Comparing antibody variants against a DUF1330 protein

The target is a DUF1330 domain-containing protein from Actinomycetes. Its binding site spans helices and strands, mixing hydrophobic side chains with charged ones. The binder is an antibody Fv, with each chain numbered sequentially. Every structure and binding outcome described here comes from computation, not measurement.

Target sequence: MTVQTVQLCVLLWARPGAAEALVAYEDKVLALLGEHGGRLVQRARADGADGRPDEIQLIEFASQEGYEGYMADPRRTALAGERDAAIARTDLYPVELAK

Starting antibody: VH: QVQLVQSGAEVKKPGASVKVSCKAFGYTFIAYYMHWVRQAPGQGLEWVGWIDPMTGETRYAQKFQGRVTMTRDTSISTAYMELSRLRSDDTAVYYCARGDFRLFLALDSWGQGTMVTVSS VL: DIQMTQSPSSVSASVGDRVTIACQASQYINNRLNWYQQRPGKAPQLLIYKASNLYSGVPSRFSGSGSGTDFTLTINSLQPEDFATYYCQQVYSIPSTFGGGTKLEIK

Structure prediction before any mutation:
Amino acid sequence: MTVQTVQLCVLLWARPGAAEALVAYEDKVLALLGEHGGRLVQRARADGADGRPDEIQLIEFASQEGYEGYMADPRRTALAGERDAAIARTDLYPVELAK
Amino acid sequence: QVQLVQSGAEVKKPGASVKVSCKAFGYTFIAYYMHWVRQAPGQGLEWVGWIDPMTGETRYAQKFQGRVTMTRDTSISTAYMELSRLRSDDTAVYYCARGDFRLFLALDSWGQGTMVTVSS
Amino acid sequence: DIQMTQSPSSVSASVGDRVTIACQASQYINNRLNWYQQRPGKAPQLLIYKASNLYSGVPSRFSGSGSGTDFTLTINSLQPEDFATYYCQQVYSIPSTFGGGTKLEIK
Repeated sequence: MTVQTVQLCVLLWARPGAAEALVAYEDKVLALLGEHGGRLVQRARADGADGRPDEIQLIEFASQEGYEGYMADPRRTALAGERDAAIARTDLYPVELAK
Repeated sequence: QVQLVQSGAEVKKPGASVKVSCKAFGYTFIAYYMHWVRQAPGQGLEWVGWIDPMTGETRYAQKFQGRVTMTRDTSISTAYMELSRLRSDDTAVYYCARGDFRLFLALDSWGQGTMVTVSS
Repeated sequence: DIQMTQSPSSVSASVGDRVTIACQASQYINNRLNWYQQRPGKAPQLLIYKASNLYSGVPSRFSGSGSGTDFTLTINSLQPEDFATYYCQQVYSIPSTFGGGTKLEIK
């Protein structure tokens, strides 16, 4: 049987005036992906206009254990205050990444 | 082994509130949405809402908007559902259930259910 | 809201029979449909996710099919433990909604 990967789409909306803070926070936490078997497939920065997100990320983990380890990483969870100050809304959902 | 353990049965009068707890074991609590589903005696399943334990963000079915509040305490891996201004037709078993991203948010683990009886 | 209509509401069958349960969505839901089994006095248990994928540990006599608005759950060679109530659920839009259930009874 093939190894079951975890493929995710993340949509992020910055708080008013916090677009740079969102990017700075995401830079820190995305740097942790590799240690958990994760990779950033694509990161798209947007303008947040007309209710659209400020950032879109496609992320893949090689395993469920990797995804759970990343979510629980103390270096990530210790930054929750910074996340809350920068990010107004997060949508996270599974995707199937096409070739 | 994934397990969801809910608080015990409640008997309430109309107009009261109830708060049901759901403690998660055997998985990373903040990595999965927690859903609440209810079932009136002899009836089908009705989705109440979900909470994202990571962010605390919630979504509720319209009929519960304004009466339901879902919260969590990540330090003890516990989700809560509070329903206010209870009426007799809120009598039901209330389930928590884990939404698994790998399974496109299928509810792959369920708590044992909490019976809430609303009677005068 | 997306309404999920299950049919039949109940069915009587014998061990060894093949049973088909239908679920129809009031609007397009792609393949975002799950099936659950609920035995009396117990919590529901996941059988099928994403219309046709068998959840881990579920016997191969269960299968699901369909996309768009019309879905089926099929049980081949019914066993005594399969007498329960079955629910479909859409997870395409909020609020998520369930079908009314199909009670499978022993003949």

At the start, heavy CDR-H1 lies against target Tyr67, Glu68 and Met71, CDR-H2 reaches toward target Arg83 and Arg89, and CDR-H3 covers target Leu8 and Pro94. Each variant is built from and compared with the reference, meaning the best design so far.

The first variant, heavy Ala31Met/Arg102Thr/Phe104Val, is predicted to bind far worse. In the reference, heavy Ala31 sits against target Tyr67 and Met71, heavy Arg102 hydrogen-bonds to target Gln64, and heavy Phe104 covers target Pro94 and Glu96. The variant cannot be placed reliably on the target, so its contacts are unknown and no single change can be blamed.

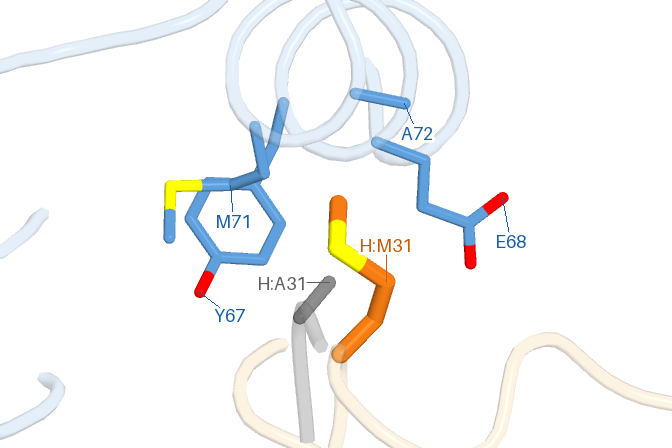
Heavy Ala31Met, with the old side chain gray, the new one orange, and target Tyr67, Glu68, Met71 and Ala72 blue. Only one of the repeated predictions is pictured each time, with dashes for its possible hydrogen bonds; the text counts only contacts that most of the models share.

Heavy Met54Glu is predicted to bind better. The methionine rests against target Met71, whereas the glutamate forms salt bridges with target Arg76 and Arg83 and keeps the backbone hydrogen bond to Arg83. A negative charge probably suits this pair of arginines better than a neutral side chain does. This variant becomes the reference.

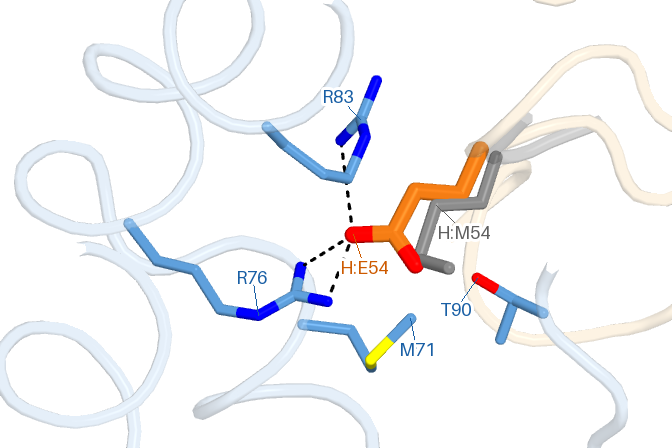
Heavy Met54Glu with target Met71, Arg76, Arg83 and Thr90.

In CDR-H3, heavy Asp100Ser/Phe104Trp/Leu105Tyr improves predicted binding. The serine gives up a marginal contact with target Gln64, the tryptophan reaches target Val95 as well as Pro94 and Glu96, and the tyrosine takes over the leucine's contact with Pro94. Broader aromatic coverage may help, though the effects of the changes cannot be separated. All three are carried forward.

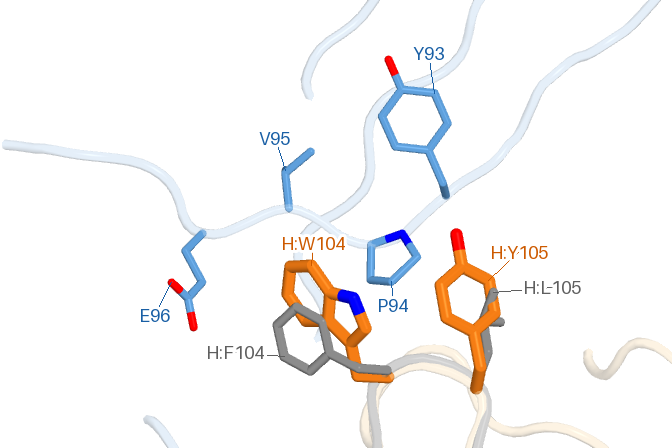
Heavy Phe104Trp/Leu105Tyr with target Tyr93, Pro94, Val95 and Glu96.

With heavy Tyr33Phe, the antibody is predicted to bind better. The tyrosine only grazes target Leu92 in the reference, while the phenylalanine settles against it. Removing the hydroxyl plausibly lets the ring fit this hydrophobic neighbor more closely. The change joins the reference.

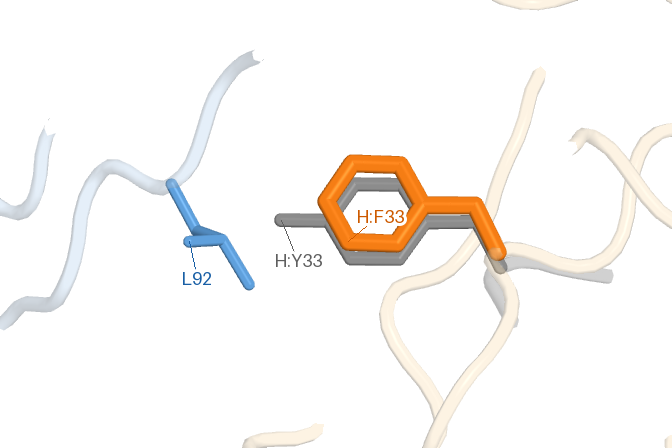
Heavy Tyr33Phe beside target Leu92.

Heavy Thr28Val leaves predicted binding about the same. Valine resembles threonine in shape and keeps both the backbone hydrogen bond to target Glu68 and the close contact with Glu68 and Ala72. The side-chain hydrogen bond to Glu68 disappears, apparently at little net cost. The reference retains threonine.

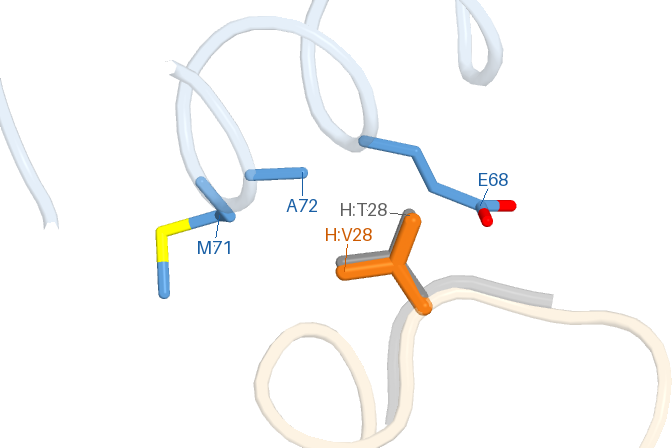
Heavy Thr28Val with target Glu68, Met71 and Ala72.

Combining heavy Glu57Leu/Tyr105Phe with light Tyr49Val gives far worse predicted binding. Heavy position 57 stays at the fringe of the interface, heavy Phe105 meets target Tyr93 as well as Pro94, and light position 49 loses a faint contact with target Val3. Elsewhere, two links in the reference break: the salt bridge from light Arg32 to target Glu96, and the hydrogen bond from heavy Arg102 to the backbone of target Val3. Those losses may contribute, but the contacts do not readily explain so large a drop.

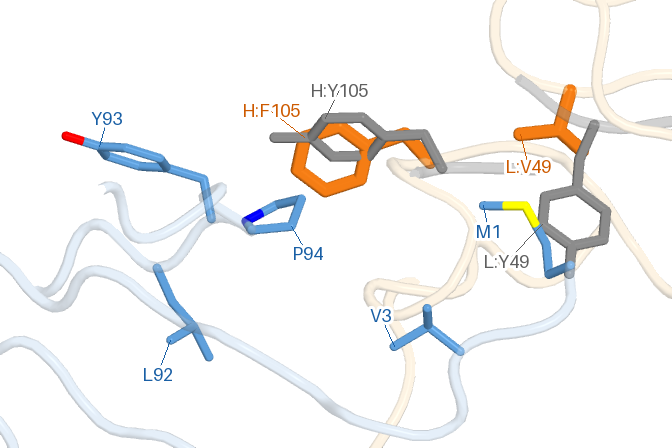
Heavy Tyr105Phe and light Tyr49Val with target Met1, Val3, Leu92, Tyr93 and Pro94.

Heavy Phe101Val is predicted to bind worse. The phenylalanine spans a hydrophobic patch made of target Leu8, Tyr67, Leu92 and Pro94. Valine keeps the other contacts but falls short of Tyr67, which suggests that this patch needs reach as well as hydrophobicity.

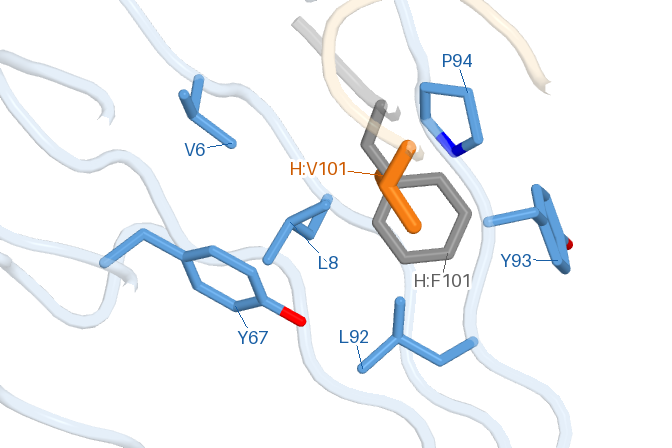
Heavy Phe101Val among target Val6, Leu8, Tyr67, Leu92, Tyr93 and Pro94.

Heavy Ser100Asn weakens predicted binding. Both side chains merely brush target Gln64, so the direct contacts offer no explanation. The links from heavy Arg102 to target Val3 and from light Arg32 to target Glu96 are lost, hinting that the larger residue shifts the loop and its neighbors.

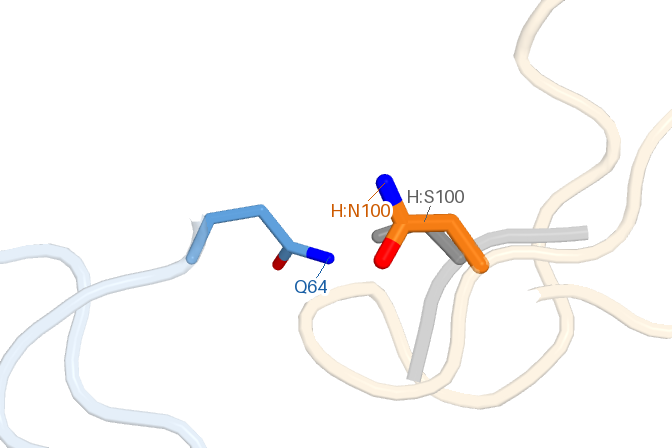
Heavy Ser100Asn beside target Gln64.

The variant heavy Pro53Ile/Glu54Asp/Trp104Phe is predicted to bind about as well as the reference. Neither residue at heavy position 53 makes lasting contact with the target. The aspartate preserves the salt bridges to target Arg76 and Arg83, and the phenylalanine covers target Pro94, Val95 and Glu96 as the tryptophan does. Keeping an acid and an aromatic ring may be enough, although opposing effects could be cancelling. The reference is unchanged.

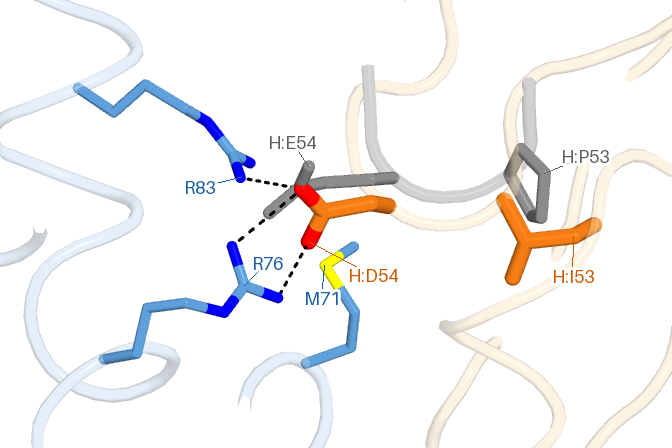
Heavy Pro53Ile/Glu54Asp with target Met71, Arg76 and Arg83.

With heavy Tyr105Arg, predicted binding is worse. The arginine still lies against target Pro94, but light Arg32 loses its salt bridge to target Glu96. An aromatic face is often a good partner for proline, and a flexible, charged side chain may be a poor substitute.

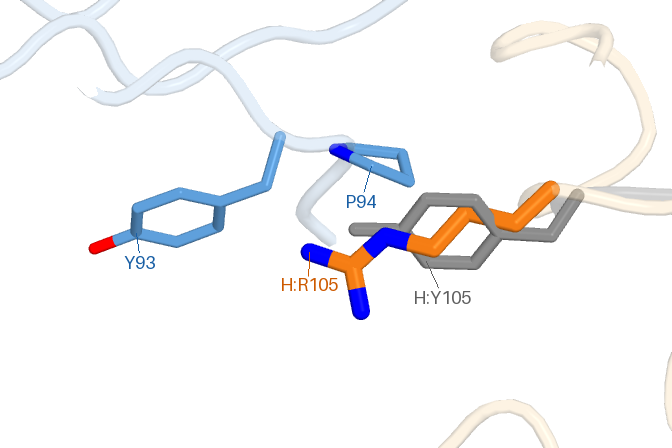
Heavy Tyr105Arg with target Tyr93 and Pro94.

Heavy Phe33Val/Arg59Lys/Ser100Thr is predicted to bind far worse. None of the new side chains holds a contact with the target. The ring against target Leu92 is gone, as is the slight touch on target Gln64, and heavy Ile30 comes away from target Met71. Heavy position 59 no longer puts a positive charge beside target Arg89, but any relief from that repulsion seems to be outweighed.

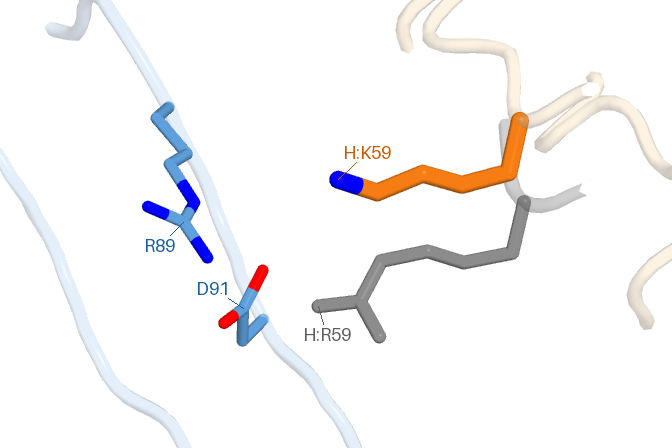
Heavy Arg59Lys with target Arg89 and Asp91.

Heavy Phe33Met lowers predicted affinity. Although hydrophobic, methionine fails to maintain the ring's contact with target Leu92, and the polar links from heavy Arg102 and light Arg32 also break. Together with the tyrosine comparison, this suggests a preference for a rigid ring without a polar tip.

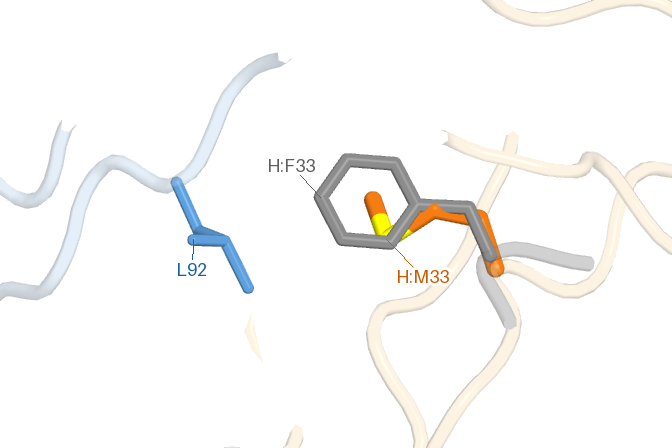
Heavy Phe33Met beside target Leu92.

For heavy Tyr32Gln, the prediction is far worse binding. The tyrosine hydrogen-bonds to target Gln64 and Glu68 while resting against Glu68. Glutamine retains only a hydrogen bond to Glu68, and heavy Thr28 also bonds differently to that residue. A polar group alone apparently cannot replace a ring that both covers the helix and positions a hydroxyl.

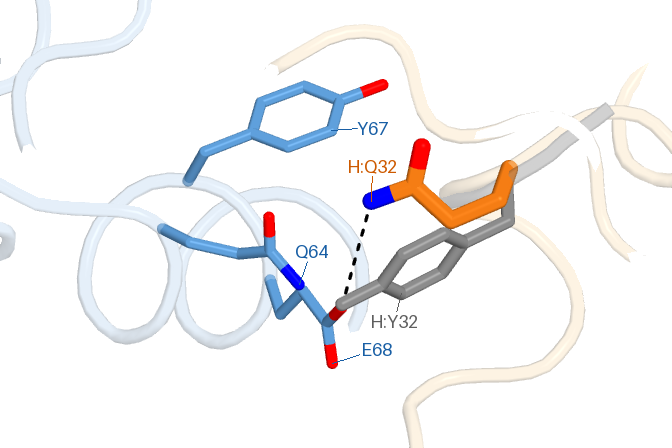
Heavy Tyr32Gln with target Gln64, Tyr67 and Glu68.

Heavy Tyr27Val is predicted to bind worse. The tyrosine has only a glancing contact with target Glu68, which valine does not sustain. More tellingly, neighboring heavy Thr28 loses its backbone and side-chain hydrogen bonds to Glu68. The tyrosine may therefore act mainly by holding CDR-H1 in shape.

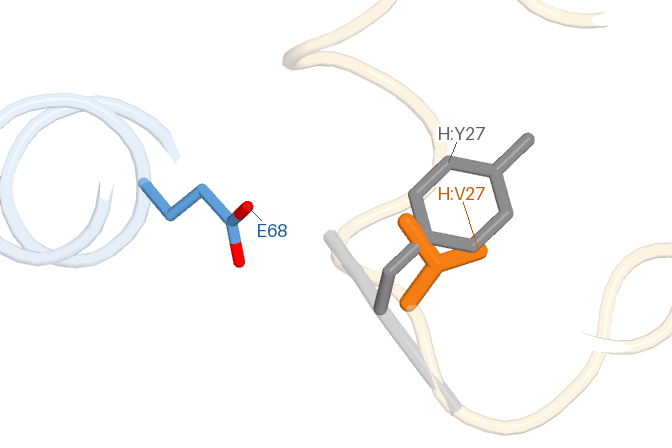
Heavy Tyr27Val beside target Glu68.

Heavy Tyr32Ala makes predicted binding far worse. Alanine's methyl group replaces none of the tyrosine's interactions with target Gln64 and Glu68, and heavy Ala31 also loses its contact with Glu68. As with glutamine, the likely cause is the loss of the ring and its hydroxyl together.

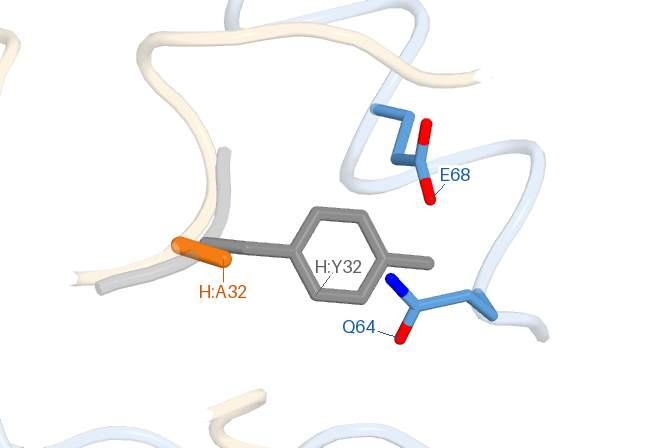
Heavy Tyr32Ala with target Gln64 and Glu68.

The change heavy Trp104Asp is predicted to weaken binding. The broad indole covers target Pro94, Val95 and Glu96, whereas aspartate scarcely reaches Pro94. It also brings a negative charge to the region of target Glu96, whose salt bridge with light Arg32 is lost. Both size and charge probably count against it.

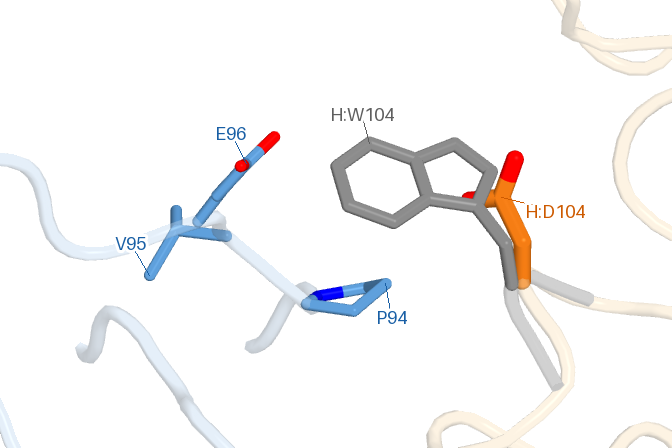
Heavy Trp104Asp with target Pro94, Val95 and Glu96.

Heavy Thr28Glu/Ala31Leu/Tyr32Asn is predicted to bind far worse. All three original residues contact target Glu68, the threonine and tyrosine with hydrogen bonds. No dependable model of the new complex emerges, so its contacts cannot be compared. Losing the tyrosine could be enough, given the single changes at that position, while an acid near Glu68 and a bulkier residue against the helix might add to the cost.

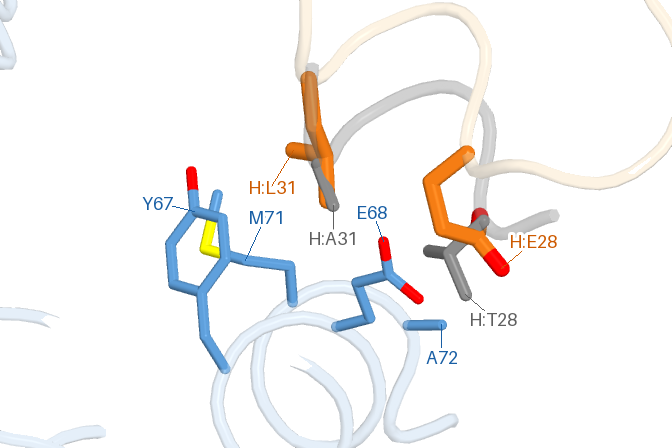
Heavy Thr28Glu/Ala31Leu with target Tyr67, Glu68, Met71 and Ala72.

The best design overall is heavy Tyr33Phe/Met54Glu/Asp100Ser/Phe104Trp/Leu105Tyr, with the light chain unchanged. It is predicted to bind far better than the starting antibody, and its interface is modelled with confidence.

Final antibody: VH: QVQLVQSGAEVKKPGASVKVSCKAFGYTFIAYFMHWVRQAPGQGLEWVGWIDPETGETRYAQKFQGRVTMTRDTSISTAYMELSRLRSDDTAVYYCARGSFRLWYALDSWGQGTMVTVSS VL: DIQMTQSPSSVSASVGDRVTIACQASQYINNRLNWYQQRPGKAPQLLIYKASNLYSGVPSRFSGSGSGTDFTLTINSLQPEDFATYYCQQVYSIPSTFGGGTKLEIK

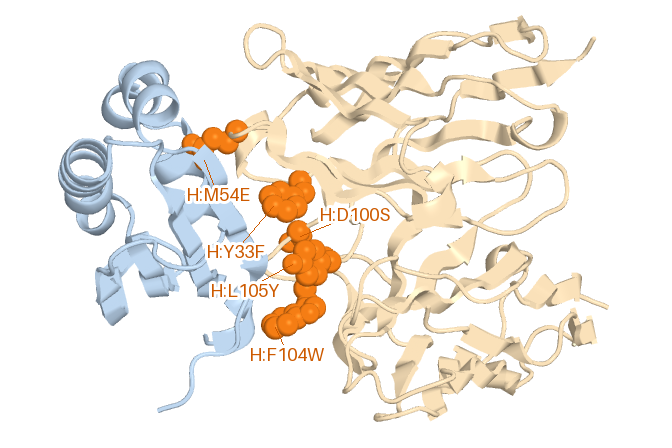
The whole final complex, with the target pale blue, the antibody pale orange, and side chains that differ from the start as orange spheres.

Against this target, the predictions favor aromatic side chains on the hydrophobic surface and complementary charges around it. Heavy position 32 is especially sensitive, calling for tyrosine to engage target Gln64 and Glu68. Phenylalanine is preferred at heavy 33, against target Leu92, and at heavy 101, where it spans target Leu8, Tyr67, Leu92 and Pro94. Heavy 104 suits tryptophan, or perhaps phenylalanine, over target Pro94 to Glu96, with tyrosine beside it at heavy 105. An acid at heavy 54 pairs with target Arg76 and Arg83, while light Arg32 and Lys50 pair with target Glu96.

The predictions argue against replacing these rings with small or flexible side chains, and against aspartate at heavy 104 or arginine at heavy 105. Heavy 28 accepts either threonine or valine. Heavy Tyr27 and Ser100 are best kept despite having little direct contact with the target, probably because they help position the residues that engage it.